# A minibinder against a flavin reductase-like protein

The starting design is a 65-residue minibinder that rests its strands, its loops and the start of a helix against a bacterial protein containing a flavin reductase-like domain. All structures and outcomes here are computed, not measured, so real binding may differ.

Target sequence: MRSLRDAFGQFATGVAVVTTATPDGDRAGVTVNSFTSVSLDPPLVLWCLSRRAPSAPVFLEAGRFAVNVLAAGQDHLSRRFAAPSPDKFAGVETRPLPGGLPALAGALASFACRTVTAHDGGDHIIFVGEVEHFHRSEGDPLVFHSGGYGMFSALPENPGIPPTPAAPVAPGSQRTPGTPRTSGSPRVPRAVRAPGRAGHREESGSTVFADRSHRPDQIRSRS

Starting binder sequence: MIKKIPLIDLNTGEPVSDDPKNFYVYDEEEDILYYYLGGKLYEQDLSNLGLPPKDFDRIVDLIEQ

The predicted pose of the binder on its target:
């Protein structure tokens, strides 16, 4: 098992802490490197949780989660949420996202998501979520590779390609295809992926995916 | 003799709980790290970024010291 894990570790990743809260106020948080985007239209993400994790019932019950992409210098939060504890949130600065989801202060990005499906992934549960709100900051990512934390370092620039402009890219300057959300229900553990209607809104340095009235078309379609 | 240590904060090495029911136990023969949390037994997840290998080794070293 360690040999396969080491081989998986050759694929360098970012680091995320996935958080949730139930209506009863129970909170959970877990460090993962399995976060990935799935779709822009509808806006979907994916991450995997060990079935053995104490937080698995909490994530399944909550029906929603936040992905907190860690910045360089947040390796302490990665360690905090990777290890067992009766209260991982003790002393951790959080901010509320819509639905009462705890976002970790200082994260490079956060995605507030509704759980669409939870698939059987062997010893893991594969969570698919629709992004309803997101926030992005400037900064460098925390990187994980070969069992250790690292930092991103850009390759030397190609002399034949002009350098990146010096001016920072303002938040919210992304291209976003219009995507209507298609209705769906998360099912545990054998959730059927339902077409979701993507919605989003913006607030202070963030973009919210919610039911948006300014979309030109209910159904996204490109090419 | 079965050696165990409290659950620890991986940043500081200090216990995360005063409750003696919250601790790590290591099965040397199977190379499996277990922990008790809230009275339940769990196997420590060693999948990608569950517990980094260096932190696994540190915990095992503390148990065996």
């Amino acid at each position: 098992m360690r040999s396969l894990r080491d081989a998986f570790g050759q694929f360098a990743t970012g680091v995320a802490v996935v958080t949730t809260a139930t209506p009863d106020g129970d909170r959970a948080g877990v460090t993962v490197n399995s976060f990935t985007s799935v779709s822009l239209d509808p806006p979907l993400v994916l991450w995997c949780l060990s079935r053995r994790a104490p937080s698995a019932p909490v994530f399944l019950e909550a029906g929603r989660f936040a992905v907190n992409v860690l910045a360089a210098g947040q390796d302490h939060l990665s360690r905090r949420f990777a290890a067992p504890s009766p209260d991982k949130f003790a002393g951790v600065e959080t901010r509320p996202l819509p639905g009462g989801l705890p976002a970790l202060a200082g994260a490079l990005a956060s995605f507030a998501c509704r759980t669409v499906t939870a698939h059987d992934g062997g010893d893991h549960i594969i969570f698919v979520g629709e992004v309803e709100h997101f926030h992005r900051s400037e900064g460098d990512p925390l990187v994980f590779h070969s069992g250790g934390y690292g930092m991103f370092s850009a390759l030397p620039e190609n002399p034949g390609i002009p350098p990146t402009p010096a001016a920072p890219v303002a938040p919210g300057s992304q291209r976003t295809p219009g995507t209507p959300r298609t209705s769906g229900s998360p099912r545990v553990p054998r959730a059927v992926r339902a077409p979701g209607r993507a919605g989003h809104r913006e607030e202070s340095g963030s973009t919210v995916f919610a039911d948006r009235s300014h979309r030109p078309d209910q159904i996204r379609s490109r090419s | 003799m079965i050696k165990k240590i409290p659950l620890i904060d991986l940043n500081t090495g200090e216990p995360v709980s005063d409750d003696p029911k919250n601790f790590y136990v290591y099965d040397e023969e199977e190379d499996i790290l277990y922990y008790y949390l809230g009275g339940k037994l769990y196997e420590q997840d060693l999948s990608n970024l569950g517990l980094p290998p260096k932190d696994f080794d540190r915990i095992v070293d503390l148990i065996e010291q």

The binder's strands and early loops cover target Pro54 and the stretch from His76 to Pro86. A later binder loop sets Leu49 against target Val15, Thr31, Val32, Asn33 and Phe144, and the helix that follows meets target Arg2 and Arg5. Each step edits the parent, meaning the best design so far, and is judged against it.

## Around target His124 and Tyr149

Step 1. Binder Ser47, in the later loop, hydrogen bonds to target His124. What does S47F do?

Prediction: The edit is expected to be helpful, and it joins the parent. Phe47 gives up the hydrogen bond but lies against target Phe8 and His124. A ring probably suits these aromatic neighbours better than a small hydroxyl does.

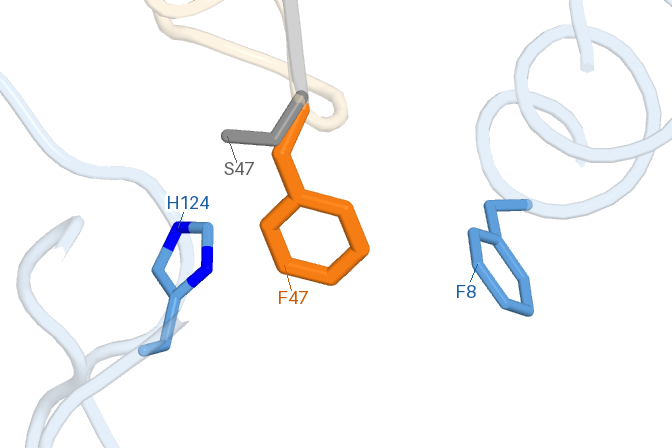
S47F beside target Phe8 and His124, with the old side chain gray, the new one orange and target residues blue. Only one of the repeated predictions is pictured each time, with dashes for its possible hydrogen bonds; some don't hold up in repeat predictions, and the text doesn't count them.

Step 2. Just before the helix, binder Pro52 rests on target Tyr149. How does P52A fare?

Prediction: Alanine is predicted to be harmful, so Pro52 stays. Ala52 touches target Phe144 instead of Tyr149. Proline may both fit the tyrosine ring and restrain the loop.

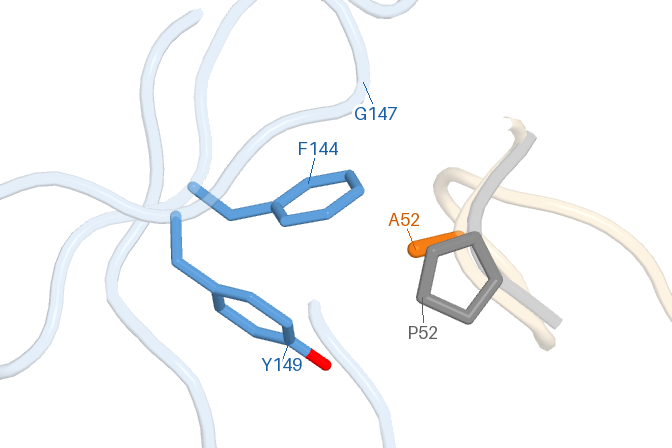
P52A with target Phe144, Gly147 and Tyr149.

## Along target His76 to Pro86

Step 3. Tyr35, on the binder's second strand, contacts target Pro54 and Pro84. What follows from Y35R?

Prediction: This edit is predicted to be very damaging and is dropped. The binder can no longer be placed reliably, leaving its contacts unknown. Aromatic faces stack well on proline, and a flexible, charged arginine is probably a poor substitute.

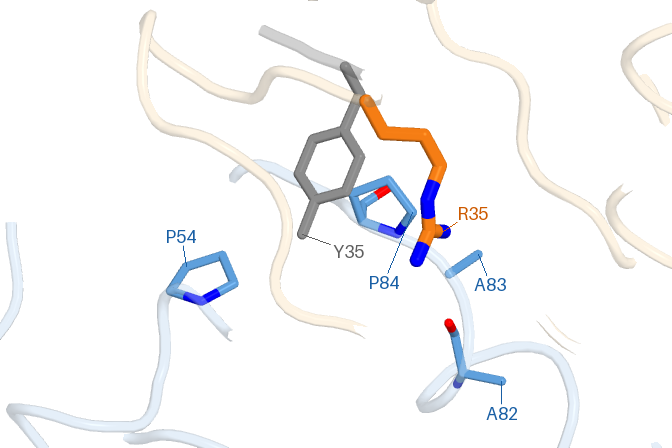
Y35R overlaid on the parent's pose, with target Pro54, Ala82, Ala83 and Pro84.

Step 4. Binder Val16 sits in a loop against target Ser85. What is the effect of V16S?

Prediction: A harmful effect is expected, and valine remains. Ser16 only grazes target Pro84, Ser85 and Pro86. Although binder Tyr42 gains contact with target Ala53, that apparently cannot replace valine's packing.

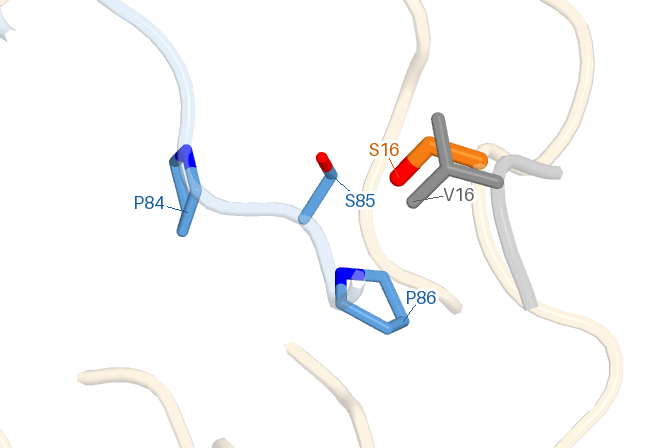
V16S near target Pro84, Ser85 and Pro86.

Step 5. Binder loop residue Asn11 touches target His76 and Arg79 and hydrogen bonds to the His76 backbone. What happens with N11P?

Prediction: Proline is predicted to be harmless but no real improvement, so the parent keeps Asn11. Pro11 touches both neighbours without the hydrogen bond. New contacts elsewhere, including a salt bridge from binder Asp9 to target Arg80, may offset that loss.

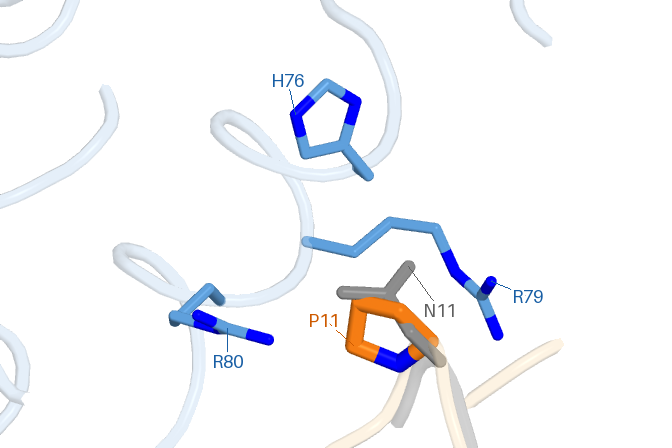
N11P with target His76, Arg79 and Arg80.

Step 6. From the first strand, binder Tyr24 leans on target Pro84. How does Y24R compare?

Prediction: Arginine is predicted to be severely harmful and is not kept. No dependable arrangement of the complex emerges. As at position 35, the likely cost is losing an aromatic surface against proline.

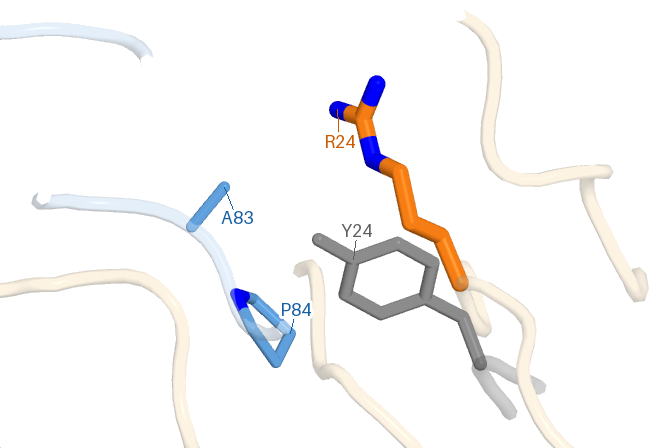
Y24R overlaid on the parent's pose, beside target Ala83 and Pro84.

## The loop facing target Thr31 and His124

Step 7. Binder Gly50 makes only glancing contact with target Ala82. What does G50P change?

Prediction: The edit is predicted to be advantageous and is carried forward with S47F. Pro50 settles against target Val30, Thr31 and Ala82. Its ring probably fills space that glycine leaves empty while stiffening the loop.

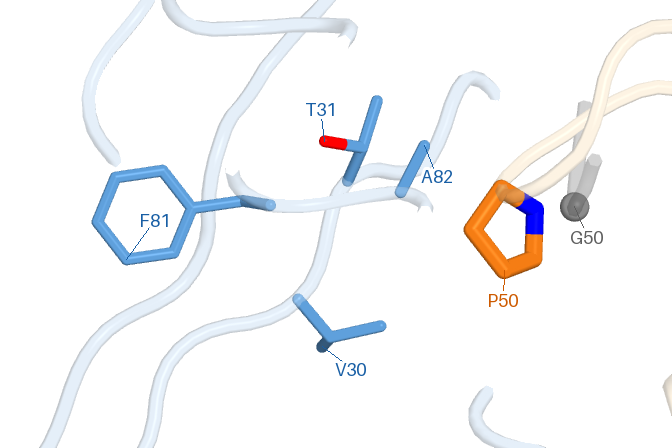
G50P among target Val30, Thr31, Phe81 and Ala82.

Step 8. Binder Phe47 lies against target Phe8 and His124. What comes of F47I?

Prediction: Isoleucine is expected to be damaging, so Phe47 stays. Ile47 leaves both rings and merely brushes target Arg5, although binder Asn48 picks up contact with His124. With serine and isoleucine both behind phenylalanine, the site seems to favor aromatic shape and reach over hydrophobicity alone.

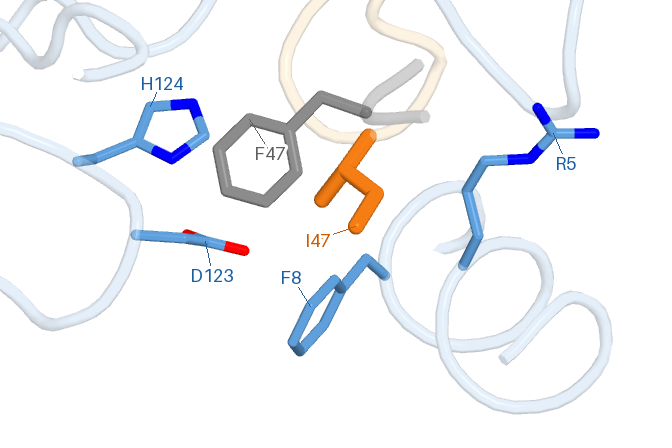
F47I with target Arg5, Phe8, Asp123 and His124.

Step 9. Binder Leu49 fills the patch formed by target Val15, Thr31, Val32, Asn33 and Phe144. What does L49G do?

Prediction: This edit is predicted to be highly damaging, and Leu49 is retained. The variant's position on the target is uncertain. Glycine presumably removes a nonpolar anchor and loosens the loop as well.

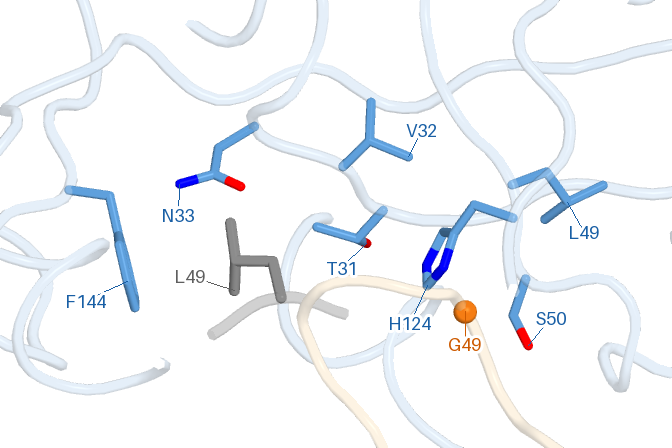
L49G overlaid on the parent's pose, near target Thr31, Val32, Asn33 and Phe144.

## Loops and strand near target Asp75 to Pro86

Step 10. Binder Asn11 still contacts target Arg79 and His76, with its hydrogen bond to the latter's backbone. How does N11E fare?

Prediction: Glutamate is predicted to be harmful and is set aside. Glu11 still touches His76 and forms a salt bridge with Arg79, but loses the hydrogen bond and approaches target Asp75. Since proline loses the same bond harmlessly, repulsion between the two acids is the likelier cause.

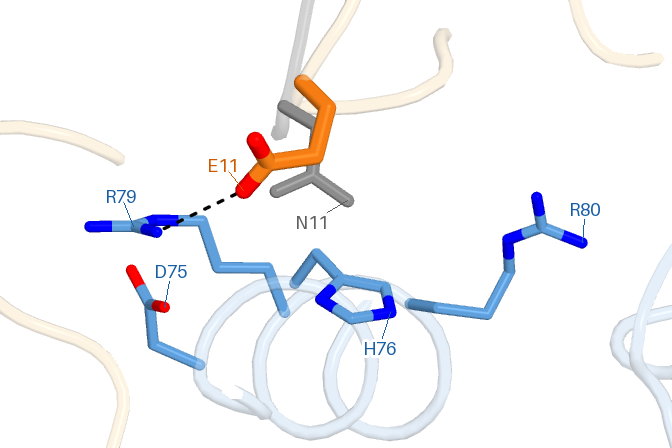
N11E beside target Asp75, His76, Arg79 and Arg80.

Step 11. Binder Gln44, in the loop after the third strand, just skims target Pro84. What follows from Q44R?

Prediction: The expected effect is very harmful, so Gln44 remains. Arg44 finds no lasting partner, the binder shifts, and its Leu46 loses contact with target Arg5. Glutamine's faint contact does not explain so large a change.

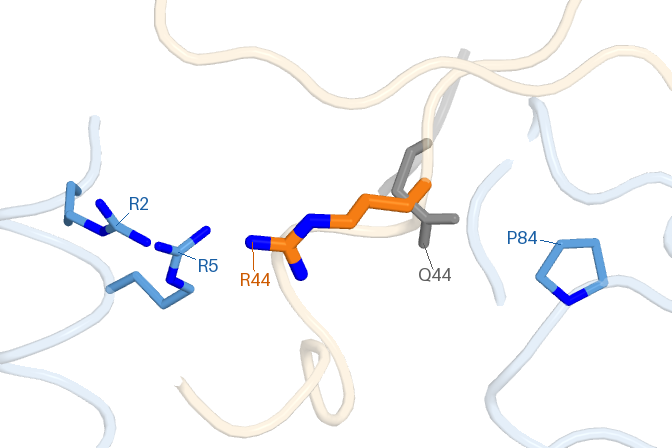
Q44R with target Arg2, Arg5 and Pro84.

Step 12. Binder Pro50 rests on target Val30, Thr31 and Ala82. What happens with P50L?

Prediction: Leucine is predicted to be damaging, and the parent keeps proline. Leu50 makes only light contact with these residues and their neighbours, while binder Glu43 parts from target Arg52. Proline's lead over both glycine and leucine suggests that its compact, rigid shape is what counts.

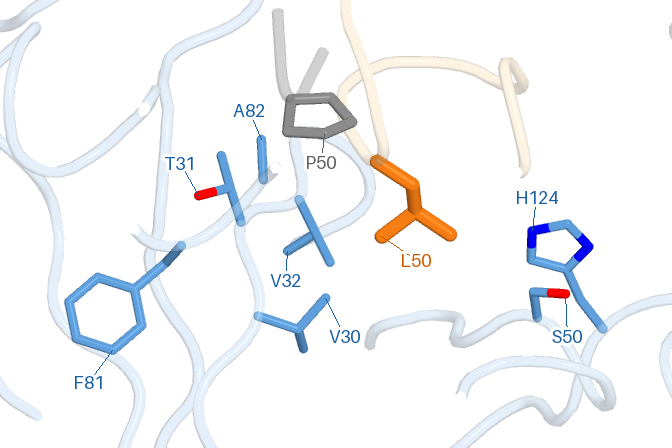
P50L among target Val30, Thr31, Val32, Phe81 and Ala82.

Step 13. On the second strand, binder Leu37 touches target Ser85 and Pro86. What is the effect of L37V?

Prediction: The edit is predicted to be strongly harmful and is discarded. Val37 reaches Pro86 but no longer Ser85. Valine is also nonpolar and generally suits strands, so its shorter reach is the probable problem.

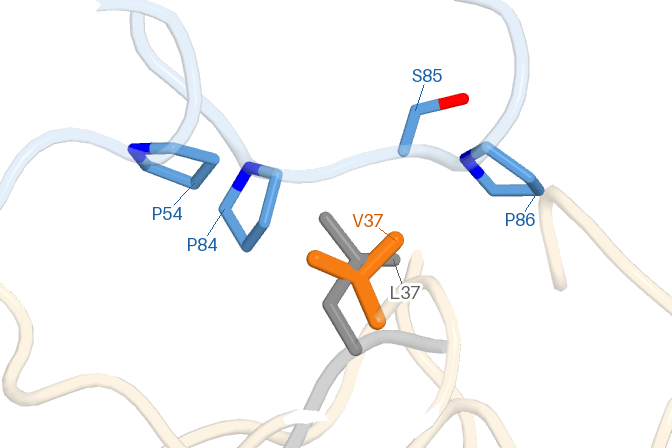
L37V with target Pro54, Pro84, Ser85 and Pro86.

Step 14. Binder Leu10 extends from a loop onto target Arg79 and Ala83. How does L10F compare?

Prediction: Phenylalanine is expected to be very damaging here, so Leu10 stays. Phe10 keeps both partners, while binder Leu51 gains target Ala82 and binder Leu46 loses target Arg5. The ring may disturb the wider fit, but the local contacts offer no clear explanation.

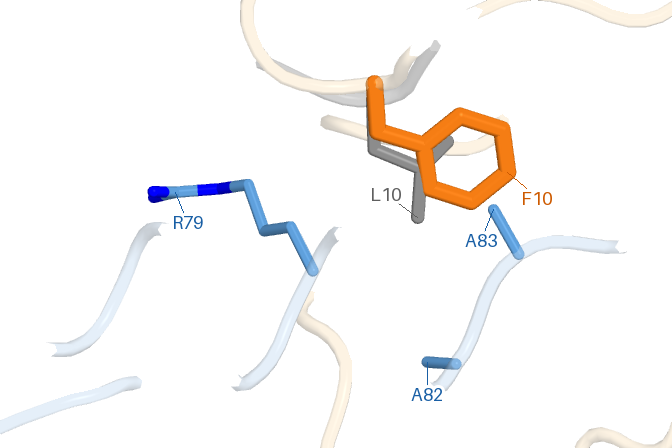
L10F beside target Arg79, Ala82 and Ala83.

## Around target Phe144, Gly147 and Arg5

Step 15. Binder Leu49 still occupies the patch around target Val15, Val32 and Phe144. What does L49K do?

Prediction: Lysine is predicted to be severely damaging and is not adopted. The complex has no trustworthy placement. Burying a charge here is probably costly, and together with L49G this suggests a need for nonpolar bulk.

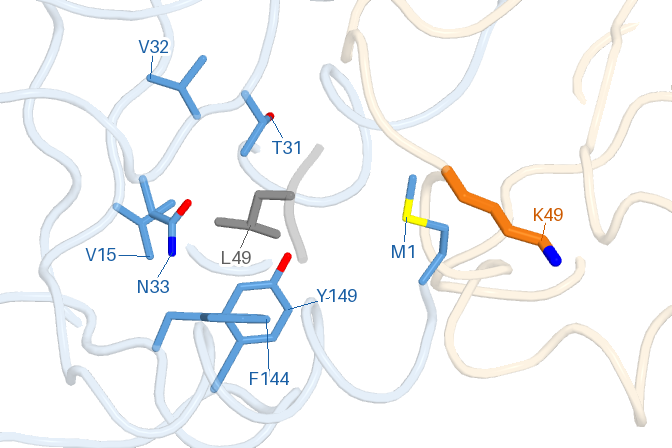
L49K overlaid on the parent's pose, with target Val15, Thr31, Val32, Asn33 and Phe144.

Step 16. Pro53 begins the binder's helix and touches target Arg5 and Gly147. What comes of P53N?

Prediction: This edit is predicted to be helpful, and it enters the parent alongside S47F and G50P. Asn53 leaves Arg5 but stays against Gly147, and their backbones now hydrogen bond. Further hydrogen bonds link binder Gln44, Phe47 and Asn48 to target Ala82, His124 and Asn33, respectively. Proline lacks a backbone NH, so restoring that group and letting the loop resettle may matter more than asparagine's side chain.

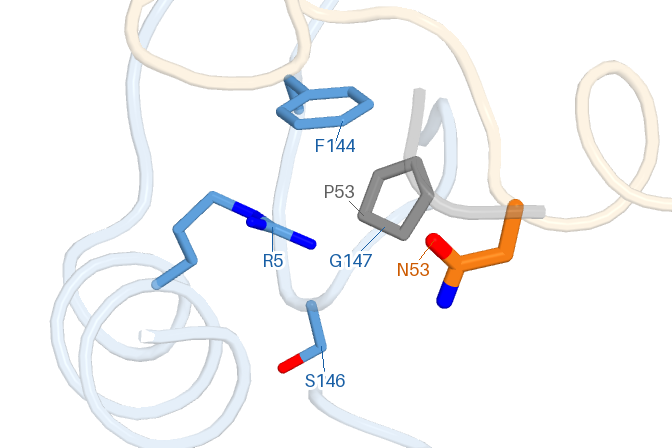
P53N with target Arg5, Phe144, Ser146 and Gly147.

Step 17. Binder loop residue Leu46 lies along target Arg5. How does L46D fare?

Prediction: A highly harmful effect is expected, and Leu46 remains. Asp46 keeps the contact and adds a salt bridge to Arg5, but the binder moves. Despite some new contacts, its Phe47 loses the backbone hydrogen bond to target His124, and its Pro50 leaves target Val15. The charge pair seems to come at the expense of the loop's fit.

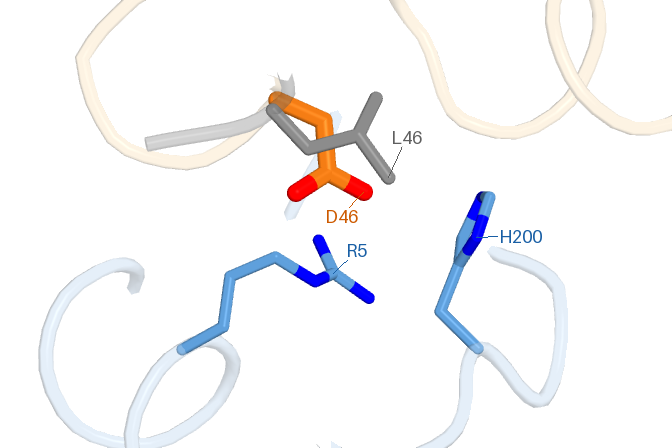
L46D with target Arg5 and His200, the parent binder overlaid on the variant's pose.

## Beside target Pro84

Step 18. Binder Leu7, in an early loop, contacts target Pro84. What happens with L7Y?

Prediction: Tyrosine is predicted to be very damaging, so the parent is unchanged. Tyr7 reaches target Ser85 as well as Pro84, but binder Leu37 loses Ser85 and Pro86, and binder Asp9 loses a salt bridge with target Arg80. The larger side chain may prop neighbouring parts of the interface apart.

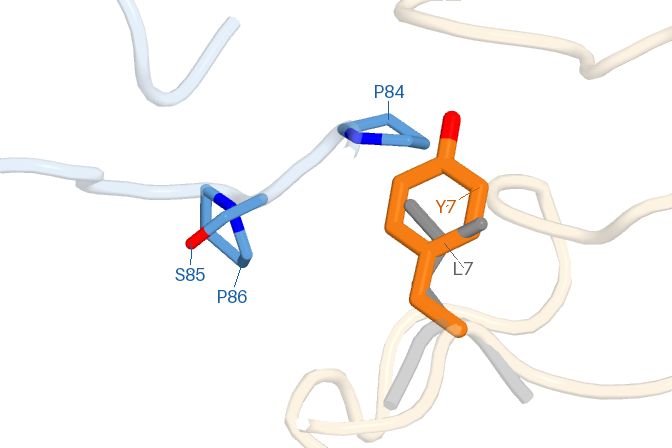
L7Y near target Pro84, Ser85 and Pro86.

## The whole interface

The best design combines S47F, G50P and P53N, which together are predicted to be highly advantageous compared with the start.

Final binder sequence: MIKKIPLIDLNTGEPVSDDPKNFYVYDEEEDILYYYLGGKLYEQDLFNLPLPNKDFDRIVDLIEQ

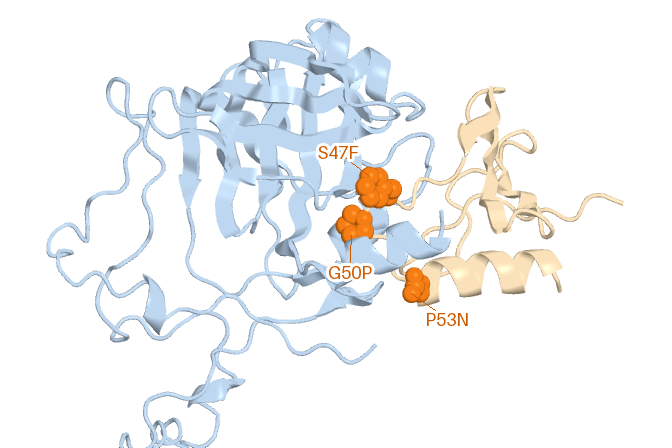
The final complex, with the target pale blue, the binder pale orange and side chains that differ from the start as orange spheres.

In the binder's later loop, the predictions favor an aromatic ring at 47 against target Phe8 and His124, leucine at 46 and 49, and proline at 50 and 52. In the final model, Pro50 occupies the target patch around Val15 and Phe144, while Leu49 has moved to target Ala82, so the evidence for Leu49 comes from its earlier placement. At binder position 53, asparagine is favored, probably for a backbone that can hydrogen bond to target Gly147.

Across target Pro54 and Arg79 to Pro86, the predictions favor keeping binder Tyr24 and Tyr35 as aromatic partners for proline, supported by the aliphatic Leu7, Leu10, Val16 and Leu37. Binder position 11 accepts asparagine or proline.

In the binder, they disfavor arginine at 24, 35 and 44, glycine or lysine at 49, bulky rings at 7 and 10, and smaller side chains at 16 and 37. Acids at 11 and 46 also fare poorly despite forming salt bridges, so a new contact is best judged by what it does to the fit of the whole interface.